# Shaping a nanobody against RsfS

The target is RsfS from Aquificota, a ribosomal silencing factor whose family keeps the bacterial ribosome's subunits from joining. The site combines a helical stretch rich in aromatics and leucines, neighboring strands and polar loops.

Target sequence: METLEILKKIVEKAEEKKGEDIVALEIGKVSPIADYMIILSGSVPVHTRAICDNIIAGLKEYGVIPQHLEGYNEGRWIAIDYGDIMVNIFLPEIRDYYKLEWLWSDAPRVELDYKAAES

Starting nanobody: QVQLVESGGGVVQPGRSLRLSCAASGFTYIYSFMGWYRQAPGKQRELVASISEKTGGTNYADSVKGRFTISRDNSKNTMYLQMNSLKPEDTAVYYCAKMEFRKGMLLDDYWGQGTQVTVSS

Modelled complex:
Amino acid sequence: METLEILKKIVEKAEEKKGEDIVALEIGKVSPIADYMIILSGSVPVHTRAICDNIIAGLKEYGVIPQHLEGYNEGRWIAIDYGDIMVNIFLPEIRDYYKLEWLWSDAPRVELDYKAAES
Amino acid sequence: QVQLVESGGGVVQPGRSLRLSCAASGFTYIYSFMGWYRQAPGKQRELVASISEKTGGTNYADSVKGRFTISRDNSKNTMYLQMNSLKPEDTAVYYCAKMEFRKGMLLDDYWGQGTQVTVSS
């Protein structure tokens, strides 16, 4: 499975569990740490963990397993390391404190197949 | 390991300028960001300005755009914040921070002890 296909699957699984404000950055253009960084929000720790669970279960069907998982128990900032893709699931206040999109603003945004939300 | 020391704070009148410095020592990872945060009394700490150590790209909070300039002197391993046209609203403790993103790790962050900036007549 190609890295961009894995990225799109992650976004799909996050959306299935109502992940909010999903942003994907092509950080590989400016850093060797990964090709992509995905940033999204869940409203409460139970929600961030549910999003994480759905992503991991969904990618397991394709034999894609995380190398590291951090922050799961607290649910405030869950990081899933897929090697070439780093996934970050934040509570909104924690996301606003660190502002990863701001820090990585030199990285191109990945165009996602975004459906307009009725909100 | 990484040590950050802020200096340059003080008490100034509105409309004046200050220049903050952040001297960094220890191992430096070039795929990282440095920034200035501030915390006013009774408020949460907020990111004011950032600079990418690799690209030199900068970002600013809307409240300081056009007045503050972040810069870095690689030869001295020192980051600066030039603060012009200071307002009473800029009164805060200013913290230097370094954010490192390394392969296999989520984030390491390092913080200075802070330097007080007070803008009052």

The structures and binding effects here are model predictions, and experiments might show something different. Numbering is sequential along each chain, not an antibody scheme. Every change is made in the binder, on the current lead, the best design so far.

## CDR2 and CDR3 around the site

Trial 1: what happens with Gly57 to His, Lys103 to Arg and Met105 to Arg? The old residues only graze target Asp106, Ile33 and Met86, respectively.

Prediction: binding is expected to be about the same, and the starting design stays. His57 hydrogen-bonds to target Ser105, Arg103 to target Gln67, and Arg105 to target His68, also forming a salt bridge with target Glu70. These bonds may only repay the cost of shedding water.

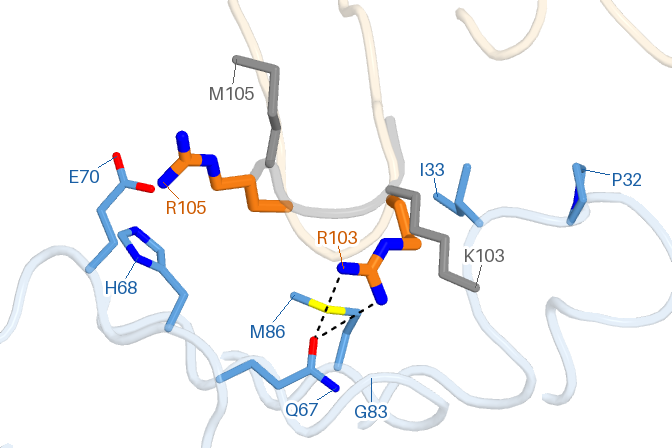
Lys103 to Arg and Met105 to Arg, old side chains gray and new ones orange, with target residues including Gln67, His68 and Glu70 in blue. Throughout, dashed lines are the polar contacts of just the one model drawn; a bond that most other predictions lack is treated as absent in the text.

Trial 2: what if Gly57 to His and Met105 to Arg come with Met99 to Leu and Asp109 to Glu? Gly57 and Met105 make only faint contacts, Met99 rests on target Leu103, and Asp109 just reaches target Tyr98.

Prediction: this is a better predicted binder and becomes the current lead. His57 again bonds to target Ser105, Leu99 keeps methionine's contact, and Arg105 merely brushes target Glu70. The longer Glu109 lies against target Tyr98 and hydrogen-bonds to it. That reach is a plausible source of the gain, though it is not tested alone.

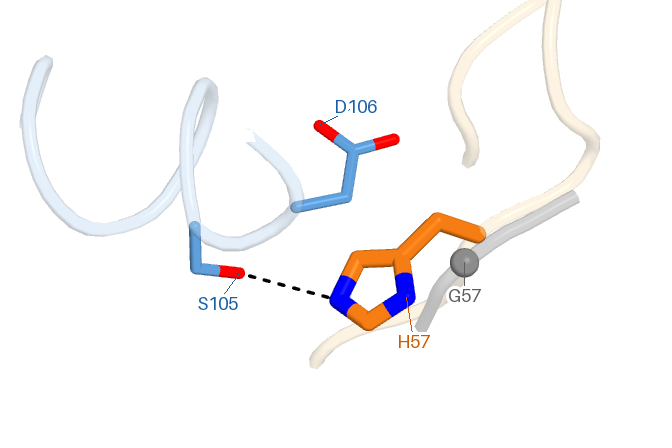
Gly57 to His beside target Ser105 and Asp106.

Trial 3: how does CDR3 respond to Arg102 to Ser, Lys103 to Arg and Leu107 to Pro? Arg102 skims target Ile33, while Lys103 leans on it and bonds to target Gly83's backbone. Leu107 touches target Trp77 and Tyr98.

Prediction: the design is expected to be a stronger binder, and all three changes carry forward. Arg103 bonds to the backbones of target Pro32 and Gly83, Ser102 makes little contact, and Pro107 retains target Trp77. Binder Leu106 gains a backbone bond to target Glu70. Arginine's forked tip suits backbone carbonyls, and proline may steady the loop.

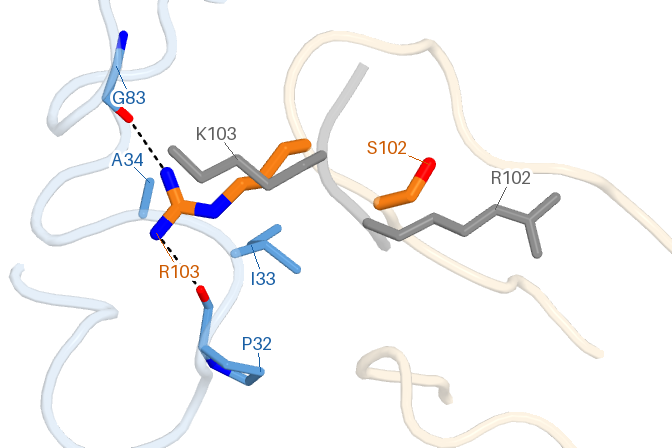
Lys103 to Arg and Arg102 to Ser near target Pro32, Ile33 and Gly83.

## The target loop around Ile33

Trial 4: what follows from Tyr31 to Asn, Thr55 to Asn, Asn59 to Tyr and Arg103 to Gln? Tyr31 touches target Pro32, and Thr55 meets target Val30 and Asp106. Asn59 bonds to target Ser105 and the target's Trp102 backbone, while Arg103 bridges target Pro32 and Gly83.

Prediction: a far poorer predicted binder results. Asn31 and Asn55 find hydrogen-bond partners, but Tyr59 and Gln103 lose their predecessors' bonds. Tyr59's contact with target Lys99 and Trp102 may be inadequate compensation.

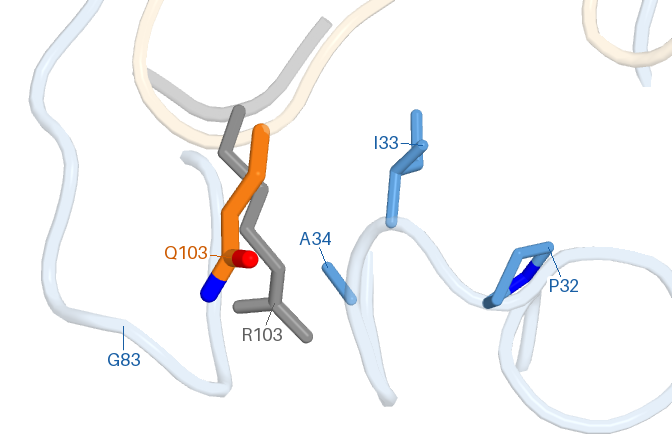
Arg103 to Gln with target Pro32, Ile33 and Gly83.

Trial 5: what about Ser102 to Phe and Arg103 to Val? Ser102 grazes target Ile33 and Met86, and Arg103 lies along that isoleucine while making its backbone bonds.

Prediction: this pair is expected to make a weaker binder. Val103 still touches target Ile33, but its side chain cannot hydrogen-bond, and Phe102 hardly engages. The added hydrophobic surface probably finds little to bury against.

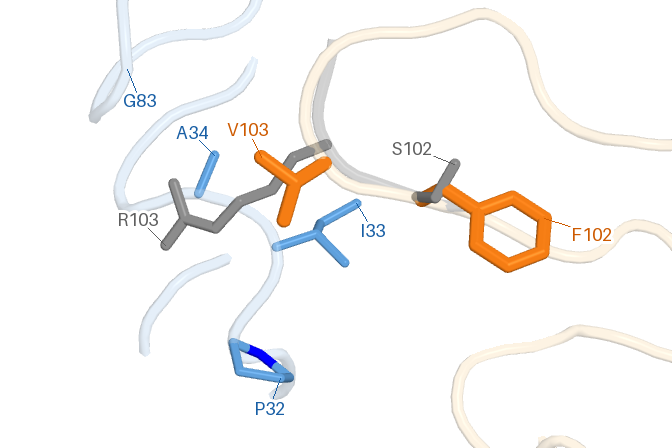
Arg103 to Val and Ser102 to Phe near target Pro32, Ile33 and Gly83.

## The helical patch

Trial 6: what comes of Phe33 to Thr, Asn59 to Asp, Arg105 to Leu and Glu109 to Arg? Phe33 covers target Leu103 and Trp104, and Asn59 bonds to target Trp102 and Ser105. Arg105 now rests against target Glu70, and Glu109 bonds to target Tyr98.

Prediction: the variant is a far poorer predicted binder and cannot be placed reliably on the target. Removing a ring while altering several charges could disrupt docking, but there are no dependable contacts to confirm this.

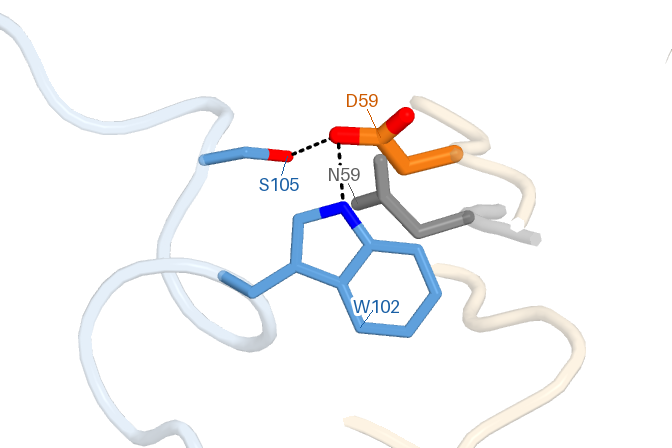
Asn59 to Asp with target Trp102 and Ser105.

Trial 7: how do Phe33 to Val and Phe101 to Ile fare? Both rings touch target Trp104, with Phe33 also on target Leu103 and Phe101 on target Ile33 and Leu100.

Prediction: a much weaker binder is expected, again without a trustworthy bound structure. Both replacements are hydrophobic, which suggests that ring size or shape matters at one or both positions.

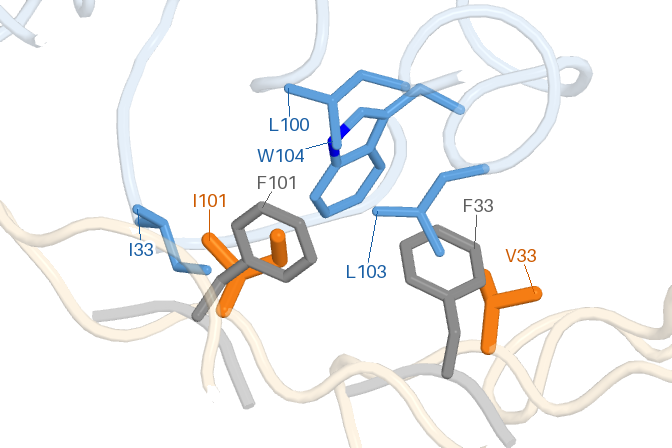
Phe101 to Ile and Phe33 to Val with target Ile33, Leu100, Leu103 and Trp104.

## The strands and flanking loops

Trial 8: what do Thr55 to Leu and Gly104 to Tyr do? Thr55 touches target Val30 and bonds to target Asp106. Gly104 hovers over target His68, Glu70, Asp81 and Met86.

Prediction: they give a poorer predicted binder. The nanobody shifts, with Leu55 against target Asp106 and Tyr104 only brushing target Glu70. Despite some new contacts, binder Phe33 leaves target Trp104 and binder His57 loses its partners. The extra bulk may force a less favorable seating.

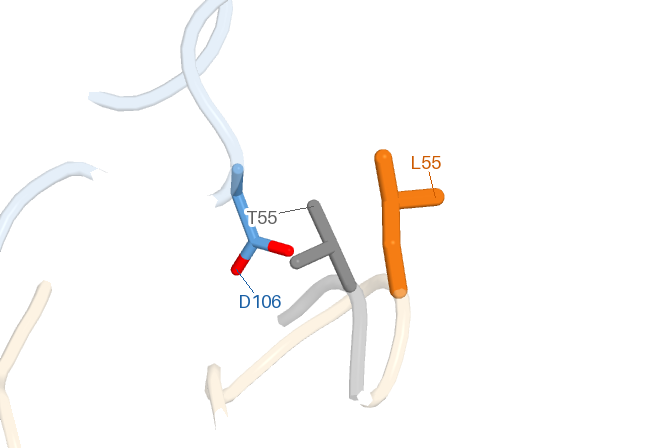
Thr55 to Leu beside target Asp106, with the old binder overlaid on the new pose.

Trial 9: where do Tyr31 to Met, Gly104 to Phe and Arg105 to Tyr lead? Tyr31 contacts target Pro32, Gly104 skims the strands, and Arg105 meets target Glu70.

Prediction: this is expected to be a far weaker binder. Yet Met31 reaches target Ser31 and Trp104, Phe104 makes a backbone bond to target His68, and Tyr105 covers target His68 and Glu70. The contacts do not explain the drop. As in trial 8, the loop may miss glycine's flexibility.

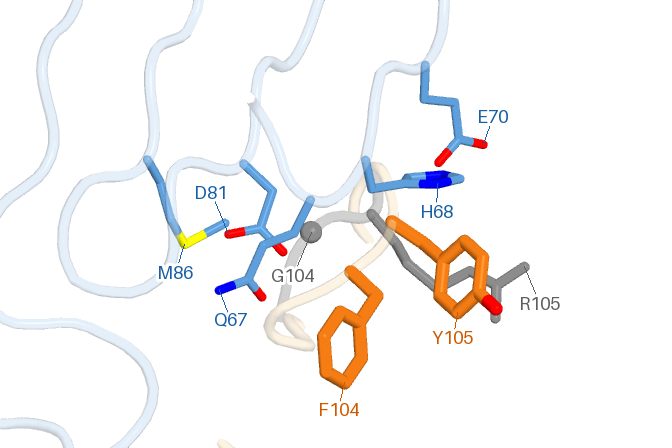
Arg105 to Tyr and Gly104 to Phe near target His68, Glu70, Asp81 and Met86.

Trial 10: what is the effect of Tyr31 to Trp, Ser50 to Asp, Ser102 to Ala and Arg103 to Met? Tyr31 and Arg103 engage the target's Pro32 loop, Ser102 is near it, and Ser50 lightly contacts target Trp102 and Leu103.

Prediction: the result is a much poorer predicted binder, with its placement uncertain. A charge beside the hydrophobic patch could be costly, as could losing arginine's bonds, but the causes cannot be separated.

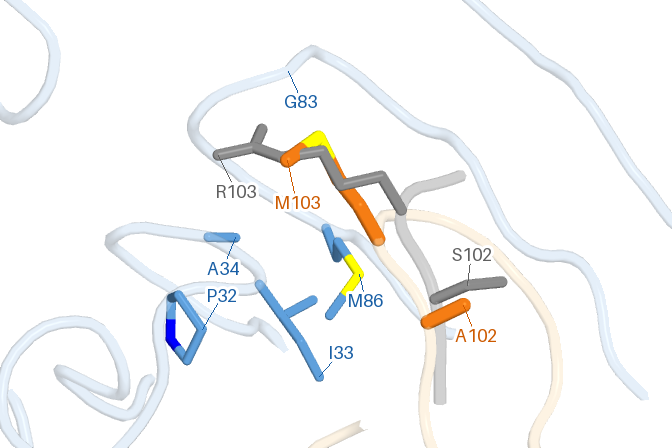
Arg103 to Met and Ser102 to Ala with target Pro32, Ile33, Gly83 and Met86.

Trial 11: what happens with Ile30 to Gly and Lys54 to Gln? Ile30 has no consistent partner, while Lys54 leans on target Val30.

Prediction: expected binding is essentially unchanged, so the current lead stays. Neither new residue holds a contact. Binder Thr55 also leaves target Val30, and binder Arg103 loses its bond to target Gly83, while binder Leu99 gains target Tyr98. The lost contacts may be minor or offset.

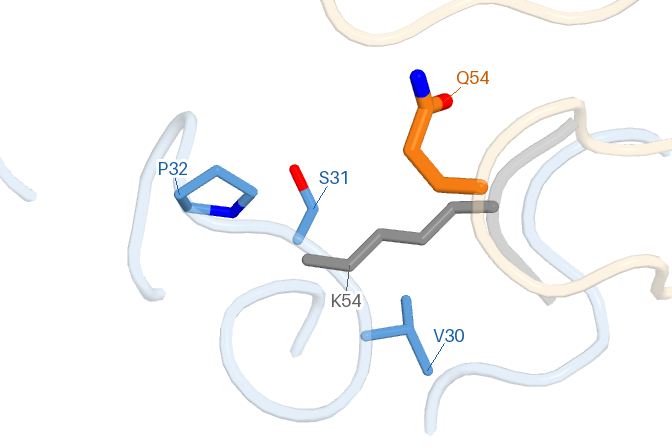
Lys54 to Gln near target Val30, Ser31 and Pro32.

## Around the target's tryptophans

Trial 12: how does the design take Phe33 to Trp and Asn59 to Phe? Phe33 sits on target Leu103 and Trp104, and Asn59 bonds to target Trp102 and Ser105.

Prediction: it is expected to be a much weaker binder. Trp33 keeps only target Leu103, and Phe59 touches target Trp102 without hydrogen bonds. Larger rings seem a poor trade for the original fit and polarity.

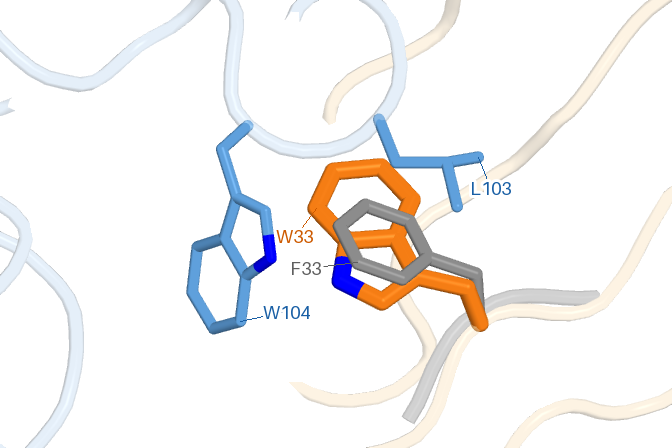
Phe33 to Trp beside target Leu103 and Trp104.

Trial 13: what about Leu106 to Pro and Glu109 to Pro? Leu106 rests on target Trp77 and Glu70, bonding to the latter through its backbone. Glu109 bonds to target Tyr98.

Prediction: these make a far poorer predicted binder. Pro106 stays in contact but has no backbone NH to donate, and Pro109 scarcely reaches target Tyr98. The lost bonds, perhaps with loop strain, are the likely cost.

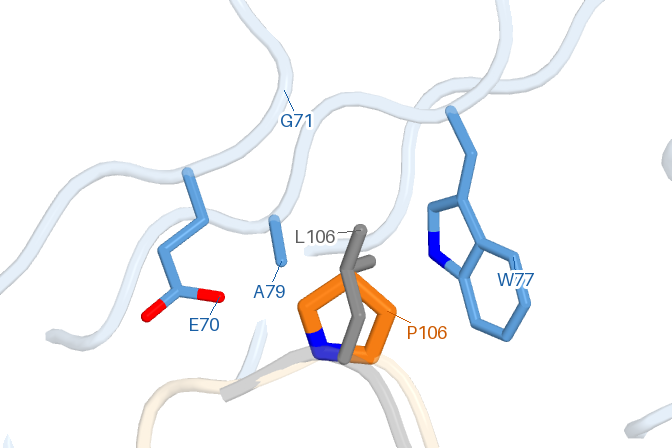
Leu106 to Pro with target Glu70, Trp77 and Ala79.

Trial 14: what follows from His57 to Leu and Asn59 to Trp? Both old residues bond to target Ser105. His57 also touches target Asp106, and Asn59 bonds to target Trp102's backbone.

Prediction: a far weaker binder is expected. Leu57 makes little contact, while Trp59 lies against target Lys99 and Trp102. The original bonds disappear, suggesting that this edge prefers polar partners.

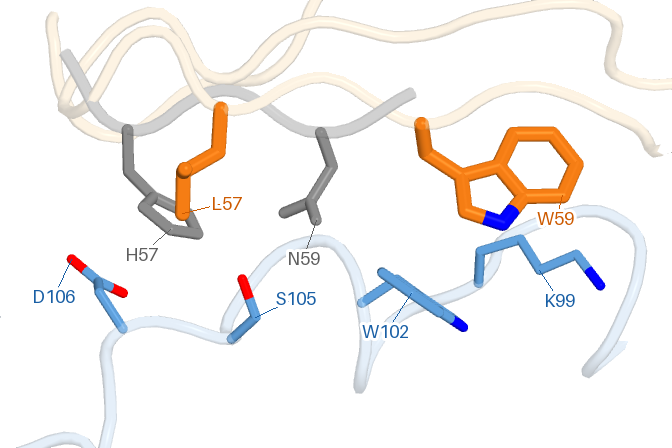
Asn59 to Trp and His57 to Leu near target Lys99, Trp102, Ser105 and Asp106.

Trial 15: how do Lys54 to Met, Phe101 to Met and Arg103 to Ile fare? Lys54 touches target Val30, Phe101 spans target Ile33, Leu100 and Trp104, and Arg103 bonds to target Pro32 and Gly83.

Prediction: the combination is a poorer predicted binder. Both methionines touch target Trp104, and Ile103 meets target Ile33. Narrower coverage at binder position 101 and the missing arginine bonds may each contribute.

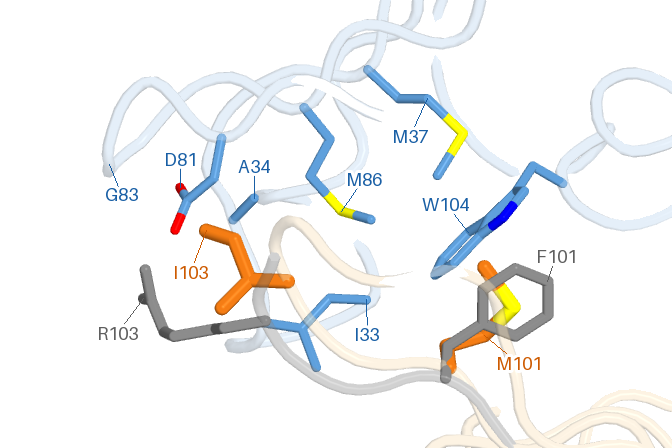
Arg103 to Ile and Phe101 to Met with target Ile33, Gly83 and Trp104.

## The margins of CDR1 and CDR3

Trial 16: what comes of Ile30 to Gly and Glu100 to Val? Neither old residue consistently touches the target.

Prediction: this is expected to be a stronger binder and becomes the current lead. The new residues also lack lasting contacts. Binder Arg45 gains target Tyr97, while the contacts of binder Thr55 with target Val30 and binder Arg103 with target Gly83 lapse, leaving the gain unexplained. Gly30 also appears in the neutral trial 11, so Val100 may be helping indirectly, perhaps by shaping CDR3, though it is never tested alone.

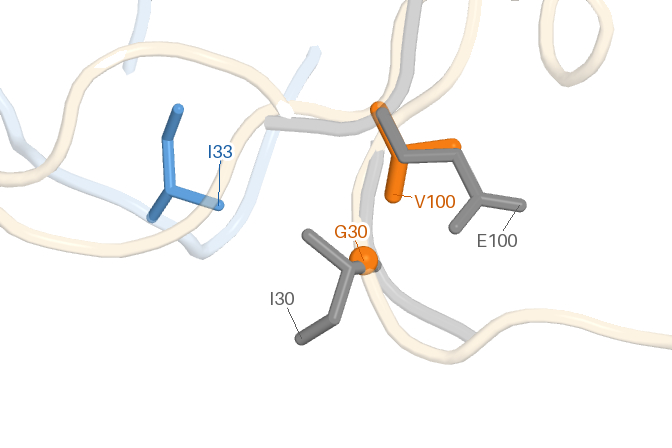
Ile30 to Gly and Glu100 to Val with target Ile33.

## The whole interface

The best design carries the changes from trials 2, 3 and 16. It is a far better predicted binder than the start, with a confidently modelled interface.

Final nanobody: QVQLVESGGGVVQPGRSLRLSCAASGFTYGYSFMGWYRQAPGKQRELVASISEKTGHTNYADSVKGRFTISRDNSKNTMYLQMNSLKPEDTAVYYCAKLVFSRGRLPDEYWGQGTQVTVSS

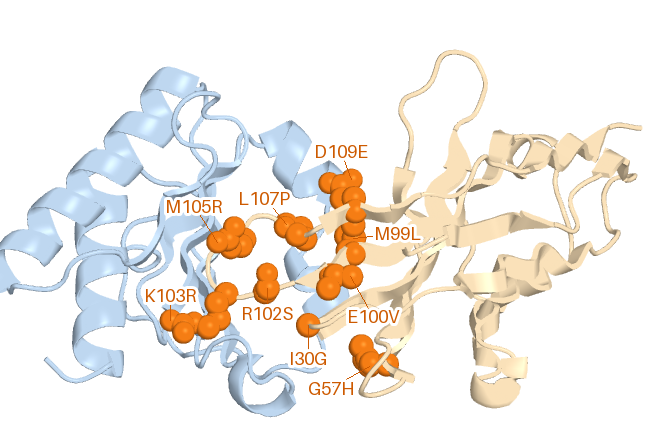
The final complex, target pale blue and binder pale orange, with side chains that differ from the start as orange spheres.

The predictions favor an aromatic center, with binder Phe33 and Phe101 covering target Leu103 and Trp104. The binder's framework adds Leu47 against target Trp102, and Tyr37 and Arg45 against target Tyr97. Binder Leu106 and Pro107 cover target Trp77, leaving leucine's backbone free to bond to target Glu70.

Around that center, they favor polar side chains with the right reach: binder His57 and Asn59 at target Ser105, binder Thr55 at target Asp106, binder Glu109 at target Tyr98, and binder Arg103 along the target's Ile33 loop.

Because the changes come in groups, lessons about single positions remain inferences. Still, the predictions argue against resizing the binder's central phenylalanines, putting hydrophobic residues at its positions 57, 59 or 103, replacing its Gly104 with a bulky ring, or placing proline where a hydrogen bond is in use.